The binder, a nanobody, covered a surface of the HicB-like antitoxin of toxin-antitoxin system domain-containing protein formed by a strand, an adjacent helix and the loop that follows it. All structures and binding effects described here were computed, and none was measured.

Target sequence: MSTFTAVLHKEDDTYVAECPEVGTVSQGKTIEEAVSNLKEATELYLEEFPLTKKKRAILTTFEVSSVATS

Starting binder: QVQLQESGGGTVQPGGSLKLSCSAAPEGTLLDQIMGWFRQAPGQEREFVAGINWLNGDTYYADSVKGRFTISRDNAMNAVYLQMNSVKAEDTAVYYCAALGSSVKSSSYKPSLYWGQGTQVTVSS

The two are predicted to dock like this:
């Protein structure tokens, strides 16, 4: 069992989920659906393409000082 | 539905070069993150040849083709190419394009492997 990272954003009414360790992406109408699809895509990727070291994902945040009020 | 279309196959002499192409049809109907090439000689299992991850640009090659084949992608044409150089008799096979992705028209967005029909490459002296 290996743990992978999902990073999500919403486009219109759809969630987009990306796995930075592998470079896979999927979509879904809910966060849960998008992550489930990402899991499936990542499994297919690793199974069919004899690839490639898992890359370490590091997530952090930073502030920007000047953002228009919206 | 989504179909992958290969082109560029044919007969080539040992030591020669050939360029294969692959794209999804209709255009814009496949959300894919990796495309690649597999090949199958008669009586043998399909084997991986090369792949490219279009999200991060990583390329992958089977040991048997490293240094001779180059996979690339044309963002403007939304196509993947396999440049085959220094070809050998052992490269004779049907070459299949494959893509991992999902149909943009599917409401479930479930990922799948999509396959082309194959293009014949024959290396003969």

Numbering runs sequentially along each chain, not by an antibody scheme. At the start, the binder's Gln33, Asn53 and Leu55 met the target's strand region from Val22 to Val25. CDR3 lay along the helix from target Asn37 onward, while binder Ile34 and framework Phe38 and Phe48 gathered around target Phe49. Each variant was made from the best design so far and compared with it.

## Variant 1

Q33I replaced a CDR1 glutamine that hydrogen-bonded to the backbone of target Val25, and L113H a CDR3 leucine resting on target Glu48 and Phe49. The variant ranked worse and was dropped. No reliable complex was predicted. Isoleucine's side chain cannot hydrogen-bond and histidine is more polar than leucine, so either may have hurt.

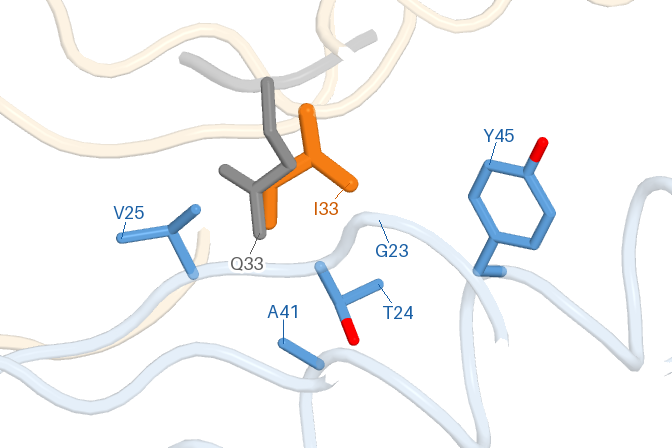
Q33I near target Val25, with the old side chain gray, the new one orange and target residues blue. Dashes in these pictures mark polar contacts in a single prediction; only those that persist from model to model count as bonds in the text.

## Variant 2

In CDR3, L100V shortened a side chain touching target Leu44 and Tyr45. Y109W replaced a tyrosine that lay on target Gln27 and hydrogen-bonded through its backbone to Asn37. The pair ranked better and was carried forward. Binder Val100 met target Leu44 and Phe49, while Trp109 spread over target Thr14, Gln27, Gly28 and Lys29 and hydrogen-bonded to Gln27. The larger ring plausibly buried more surface, though neither mutation was tested alone.

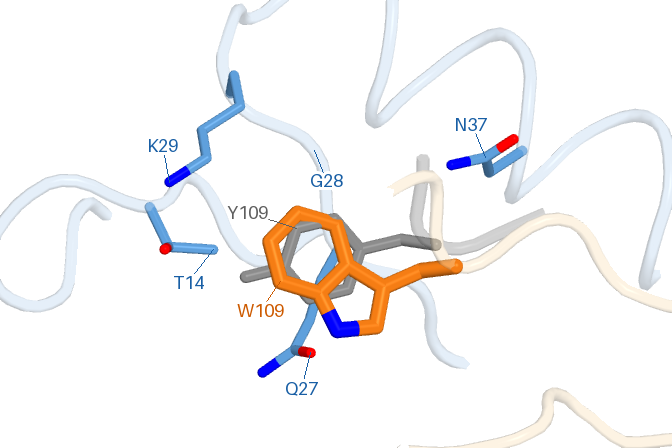
Y109W among target Thr14, Gln27, Gly28, Lys29 and Asn37.

## Variant 3

I34L altered the CDR1 contact with target Tyr45 and Phe49, and L55V the CDR2 contact with target Glu18 and Gly23. This combination ranked worse. Binder Leu34 kept only target Tyr45, and Val55 touched target Gly23 and Val25. Moving the branch point at position 34 may have loosened the fit against the aromatic pair.

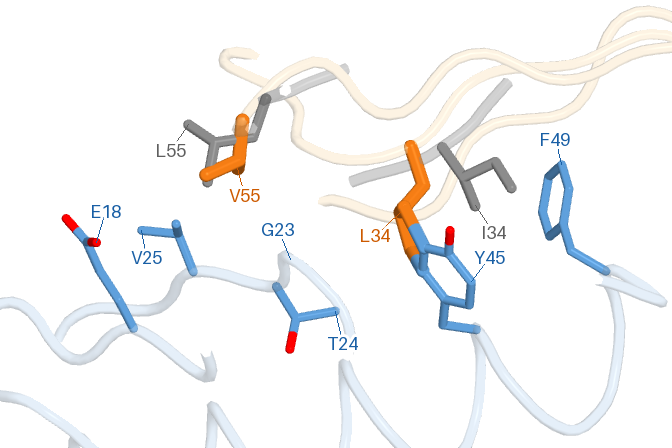
I34L and L55V with target Gly23, Val25, Tyr45 and Phe49.

## Variant 4

G36K replaced a CDR1 glycine that grazed target Phe49, Y60L a CDR2 tyrosine on target Leu51 and Thr52, and L113P the leucine on target Glu48. The result ranked far worse, with no dependable binding geometry. Lysine may have crowded a nonpolar patch, or proline may have distorted CDR3.

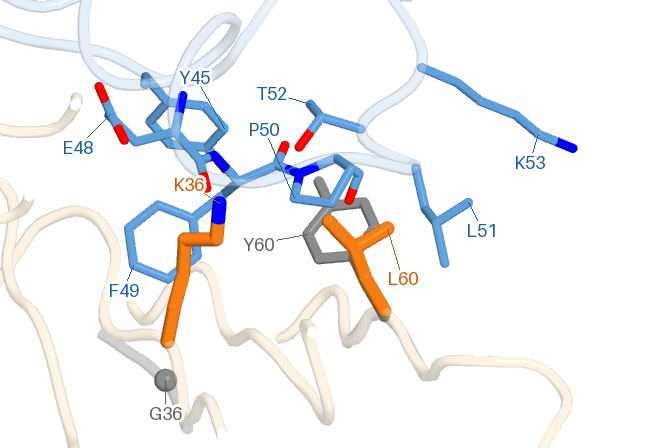
Y60L and G36K laid onto the earlier design's pose, near target Phe49, Leu51 and Thr52.

## Variant 5

I34W and V100L enlarged side chains touching target Phe49, D58E lengthened CDR2's salt-bridge partner for target Lys55, and P111R replaced a CDR3 proline against target Asn37, Glu40 and Ala41. Together they ranked far worse. The binder could not be placed reliably, perhaps because the added bulk did not fit.

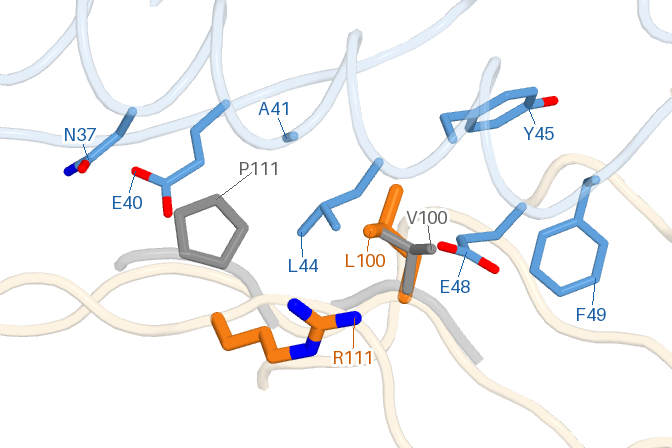
P111R and V100L overlaid on the earlier pose, beside target Glu40, Ala41, Leu44 and Phe49.

## Variant 6

Y60H changed the ring lying on target Leu51 and Thr52, while L113Y replaced the leucine beside target Glu48. The variant ranked far worse, and its pose was uncertain. Histidine may have covered the target loop less well, or tyrosine may have been too large at the helix end.

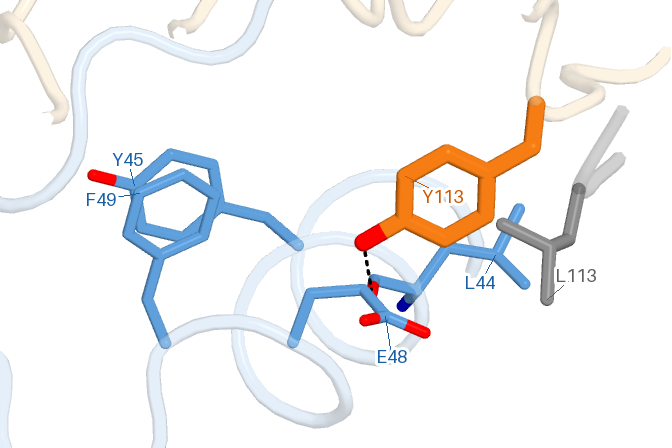
L113Y near target Leu44, Tyr45, Glu48 and Phe49.

## Variant 7

In CDR2, N53Y replaced an asparagine that hydrogen-bonded to target Tyr45 and the backbone of Val22 and Gly23. D58W replaced the aspartate paired with target Lys55. These mutations ranked far worse and gave no credible complex. Large rings probably could not stand in for short polar contacts.

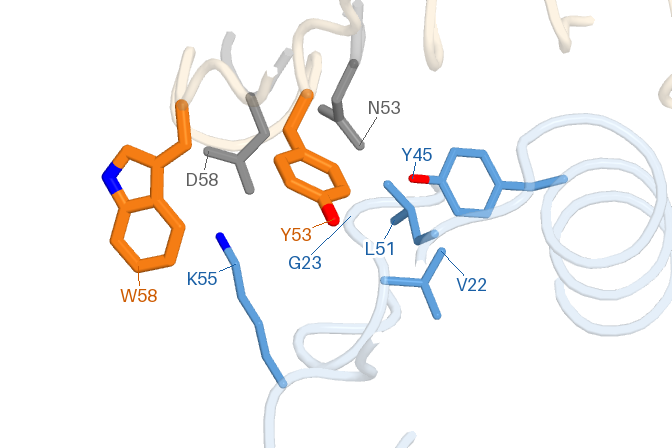
N53Y and D58W with target Val22, Gly23, Tyr45 and Lys55.

## Variant 8

L55Y changed the leucine on target Glu18 and Gly23, and Y60R the tyrosine on target Leu51 and Thr52. The design ranked worse. Its contacts could not be assigned, but flexible, charged arginine may have suited the target leucine less than a ring did.

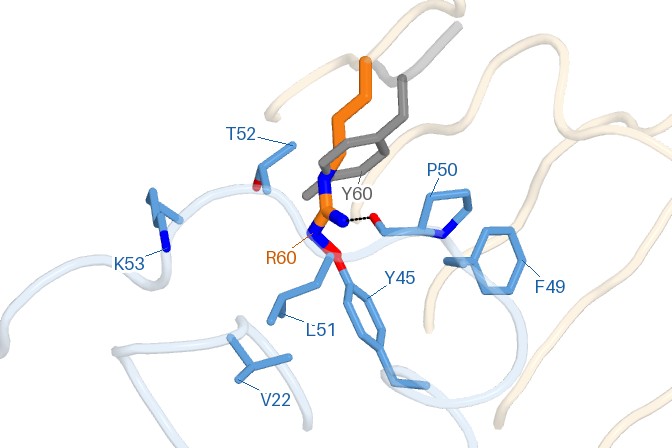
Y60R beside target Tyr45, Leu51 and Thr52.

## Variant 9

N56Y enlarged a CDR2 residue that only brushed target Val22, Gly23 and Lys55, and L113G removed the side chain on target Glu48. The pair ranked far worse, without a trustworthy pose. Glycine may have cost packing and loosened CDR3, though crowding by tyrosine was also possible.

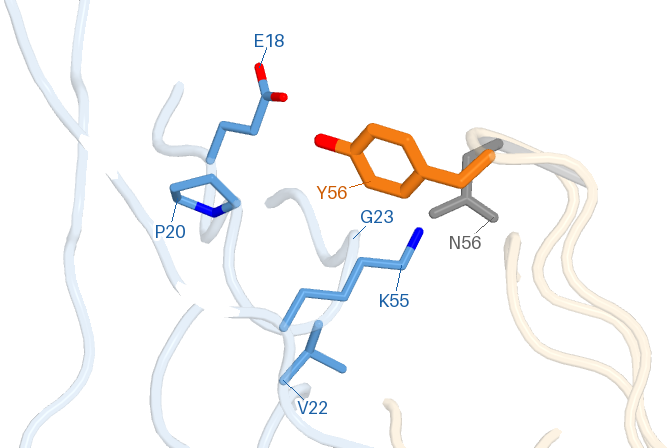
N56Y placed on the earlier pose, near target Val22, Gly23 and Lys55.

## Variant 10

I34W, Y60W and L113Y put larger, aromatic side chains at positions touching target Tyr45 and Phe49, Leu51 and Thr52, and Glu48, respectively. This variant ranked far worse. No binding mode emerged with confidence, and overfilling around the helix end was a plausible cause.

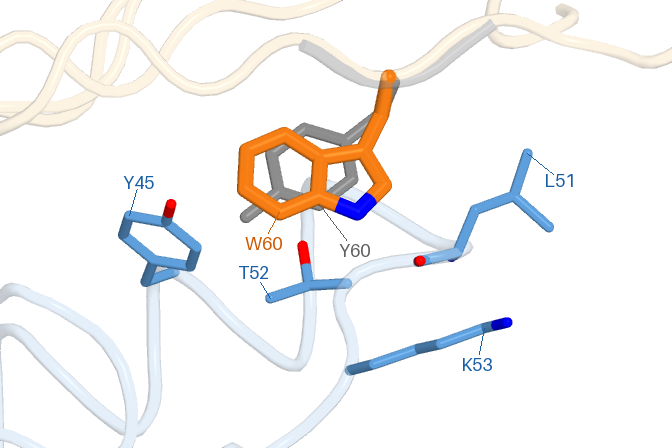
Y60W superimposed on the earlier pose, with target Tyr45, Leu51 and Thr52.

## Variant 11

I34M changed the isoleucine on target Tyr45 and Phe49, N56S the asparagine skimming target Gly23, and K110T the CDR3 lysine salt-bridged to target Glu40. The set ranked worse, and its placement was unreliable. Methionine's flexibility or the lost charge pair may have contributed.

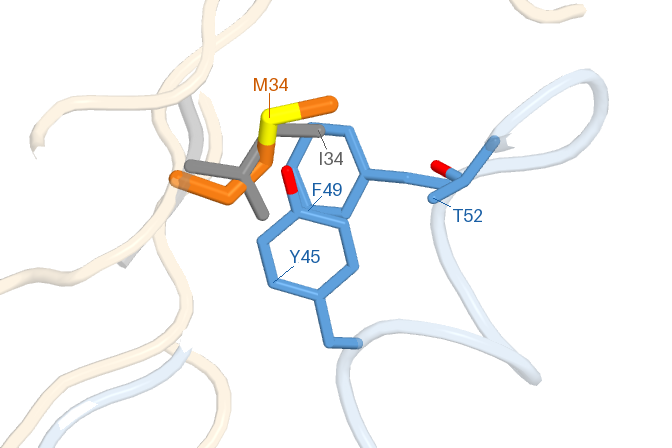
I34M with target Tyr45, Phe49 and Thr52.

## Variant 12

D58S removed the charge facing target Lys55, and Y60F the hydroxyl of the ring on target Leu51. In CDR3, A98V enlarged a residue just reaching target Phe49, and S108F one whose backbone hydrogen-bonded to target Asn37. The variant ranked far worse and had no convincing pose. Lost polar groups or added bulk could have been responsible.

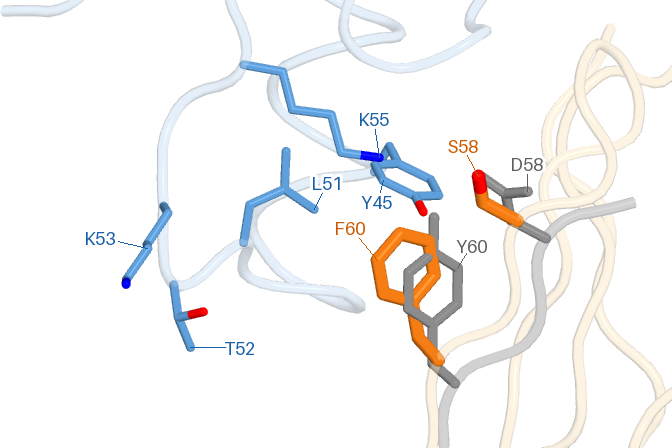
Y60F and D58S near target Tyr45, Leu51 and Lys55.

## Variant 13

D32F changed a CDR1 residue with no stable target contact, L55N the leucine on target Glu18 and Gly23, and P111A the proline on target Asn37, Glu40 and Ala41. This ranked better, replacing variant 2 as the best design so far. Binder Asn55 hydrogen-bonded to the backbone of target Gly23, Ala111 rested on target Ala41, and Phe32 remained unengaged. A polar group may have suited the strand, and a small side chain the helix.

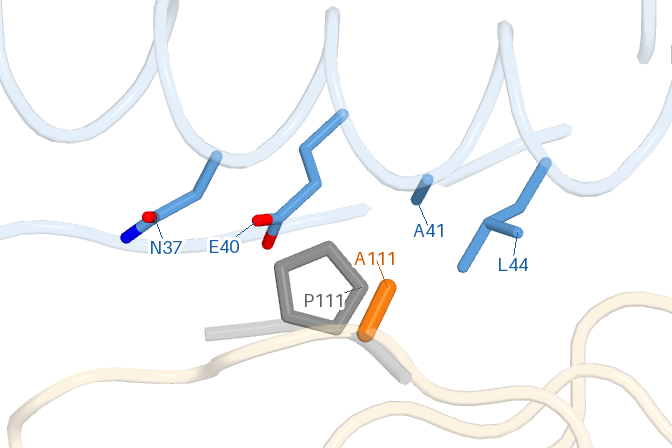
P111A against target Asn37, Glu40, Ala41 and Leu44.

## Variant 14

I34V trimmed the side chain on target Tyr45 and Phe49, and N53T replaced the asparagine hydrogen-bonded to target Val22 and Tyr45. L30V in CDR1 and T59A in CDR2 changed residues lacking steady contacts. The variant ranked better, and all four were kept. Binder Val34 retained both aromatic partners, while Thr53 packed against target Gly23 and Tyr45 and preserved the bond to Tyr45. Compact β-branched side chains may have fitted more closely, but their contributions were not isolated.

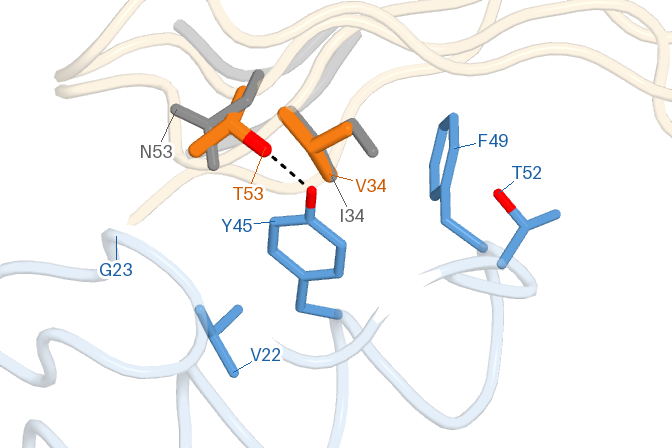
N53T and I34V with target Gly23, Tyr45 and Phe49.

## Variant 15

N55T replaced the asparagine then resting on target Val25, and L113I the leucine on target Glu48. The ranking was essentially unchanged, and neither was adopted. Both contacts persisted, and binder Thr55 hydrogen-bonded to the backbone of target Gly23. Similar size and polarity appeared to be tolerated.

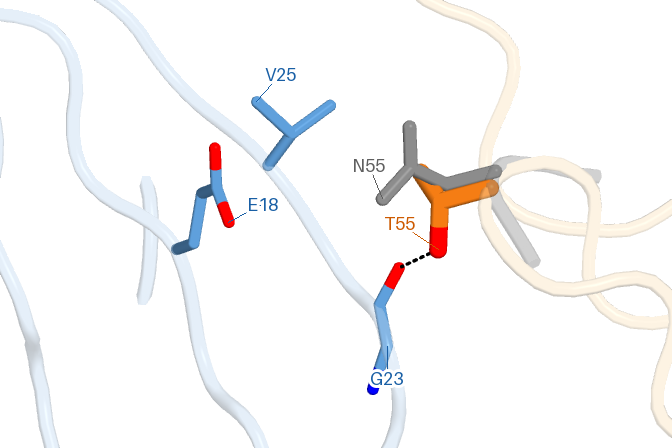
N55T near target Glu18, Gly23 and Val25.

## Variant 16

L31I changed a CDR1 leucine on target Val25, and A111P restored proline against target Glu40 and Ala41. Also in CDR3, V104Y altered a residue without steady contacts, and S112R one grazing target Leu44. The combination ranked worse. Binder Pro111 reached target Leu44 as well, but Ile31 only brushed the strand, and Tyr104 and Arg112 gained nothing. Looser strand packing may have outweighed the added helix contact.

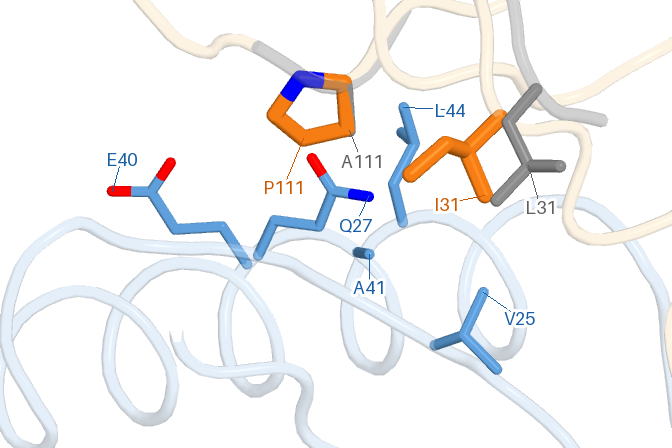
A111P and L31I with target Val25, Glu40, Ala41 and Leu44.

## Variant 17

T53D replaced the threonine against target Gly23 and Tyr45, and S108T a serine by then only skimming target Asn37. The pair ranked far worse. Binder Asp53 kept the hydrogen bond to target Tyr45 but lost the packing, while the Thr108 backbone bonded to target Asn37. Partly burying a charge at position 53 was a likely cost.

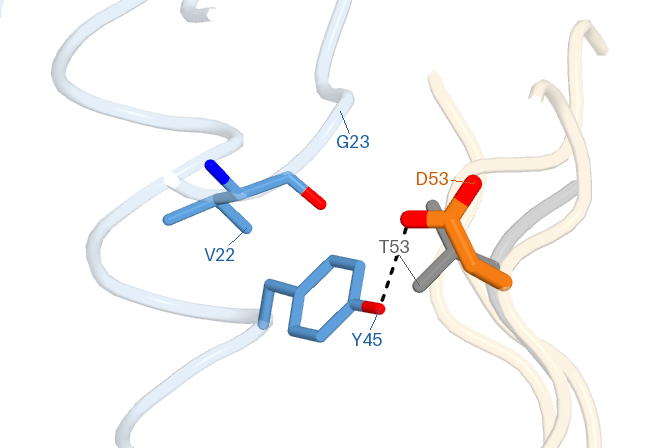
T53D beside target Val22, Gly23 and Tyr45.

## Variant 18

W109F shrank the ring on target Ser26, Gln27 and Asn37. S107G and K110H changed CDR3 neighbours lightly touching target Glu33 and Asn37, and Glu40, respectively. The variant ranked about the same and was not retained. Binder Phe109 still covered target Gln27 and Asn37, and Leu31 picked up target Ser26, possibly compensating for the smaller ring.

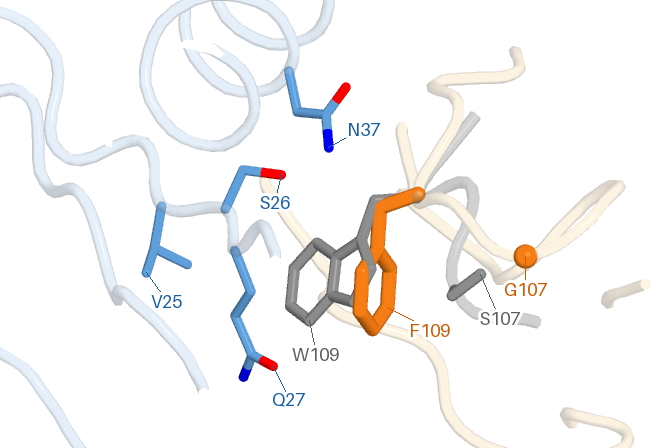
W109F and S107G with target Ser26, Gln27 and Asn37.

## The resulting design

Variant 14 was the best overall and ranked far better than the start, with a confidently predicted interface. It carried L30V, D32F, I34V, N53T, L55N, T59A, L100V, Y109W and P111A.

Final binder: QVQLQESGGGTVQPGGSLKLSCSAAPEGTVLFQVMGWFRQAPGQEREFVAGITWNNGDAYYADSVKGRFTISRDNAMNAVYLQMNSVKAEDTAVYYCAAVGSSVKSSSWKASLYWGQGTQVTVSS

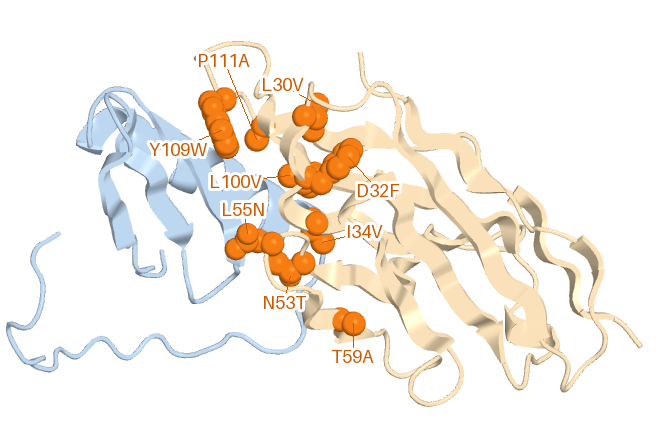
The final complex, with the target pale blue, the binder pale orange and side chains that differ from the start as orange spheres.

The predictions favored a close nonpolar fit around target Tyr45 and Phe49, supplied by binder Val34, Ala98 and Val100 with framework Phe38 and Phe48. Along the strand, they favored binder Leu31, a backbone hydrogen bond from Gln33, and small, neutral polar residues at 53 and 55. In CDR3, they favored an aromatic ring at 109 over target Gln27, alanine at 111, and leucine or isoleucine at 113.

Binder Asp58 and Tyr60 appeared worth keeping, since every variant that replaced either ranked worse, although always alongside other mutations. With the same caveat, the predictions disfavored side chains without β-branching at binder position 34, a negative charge or large ring at 53, arginine at 111, and glycine, proline or aromatic residues at 113.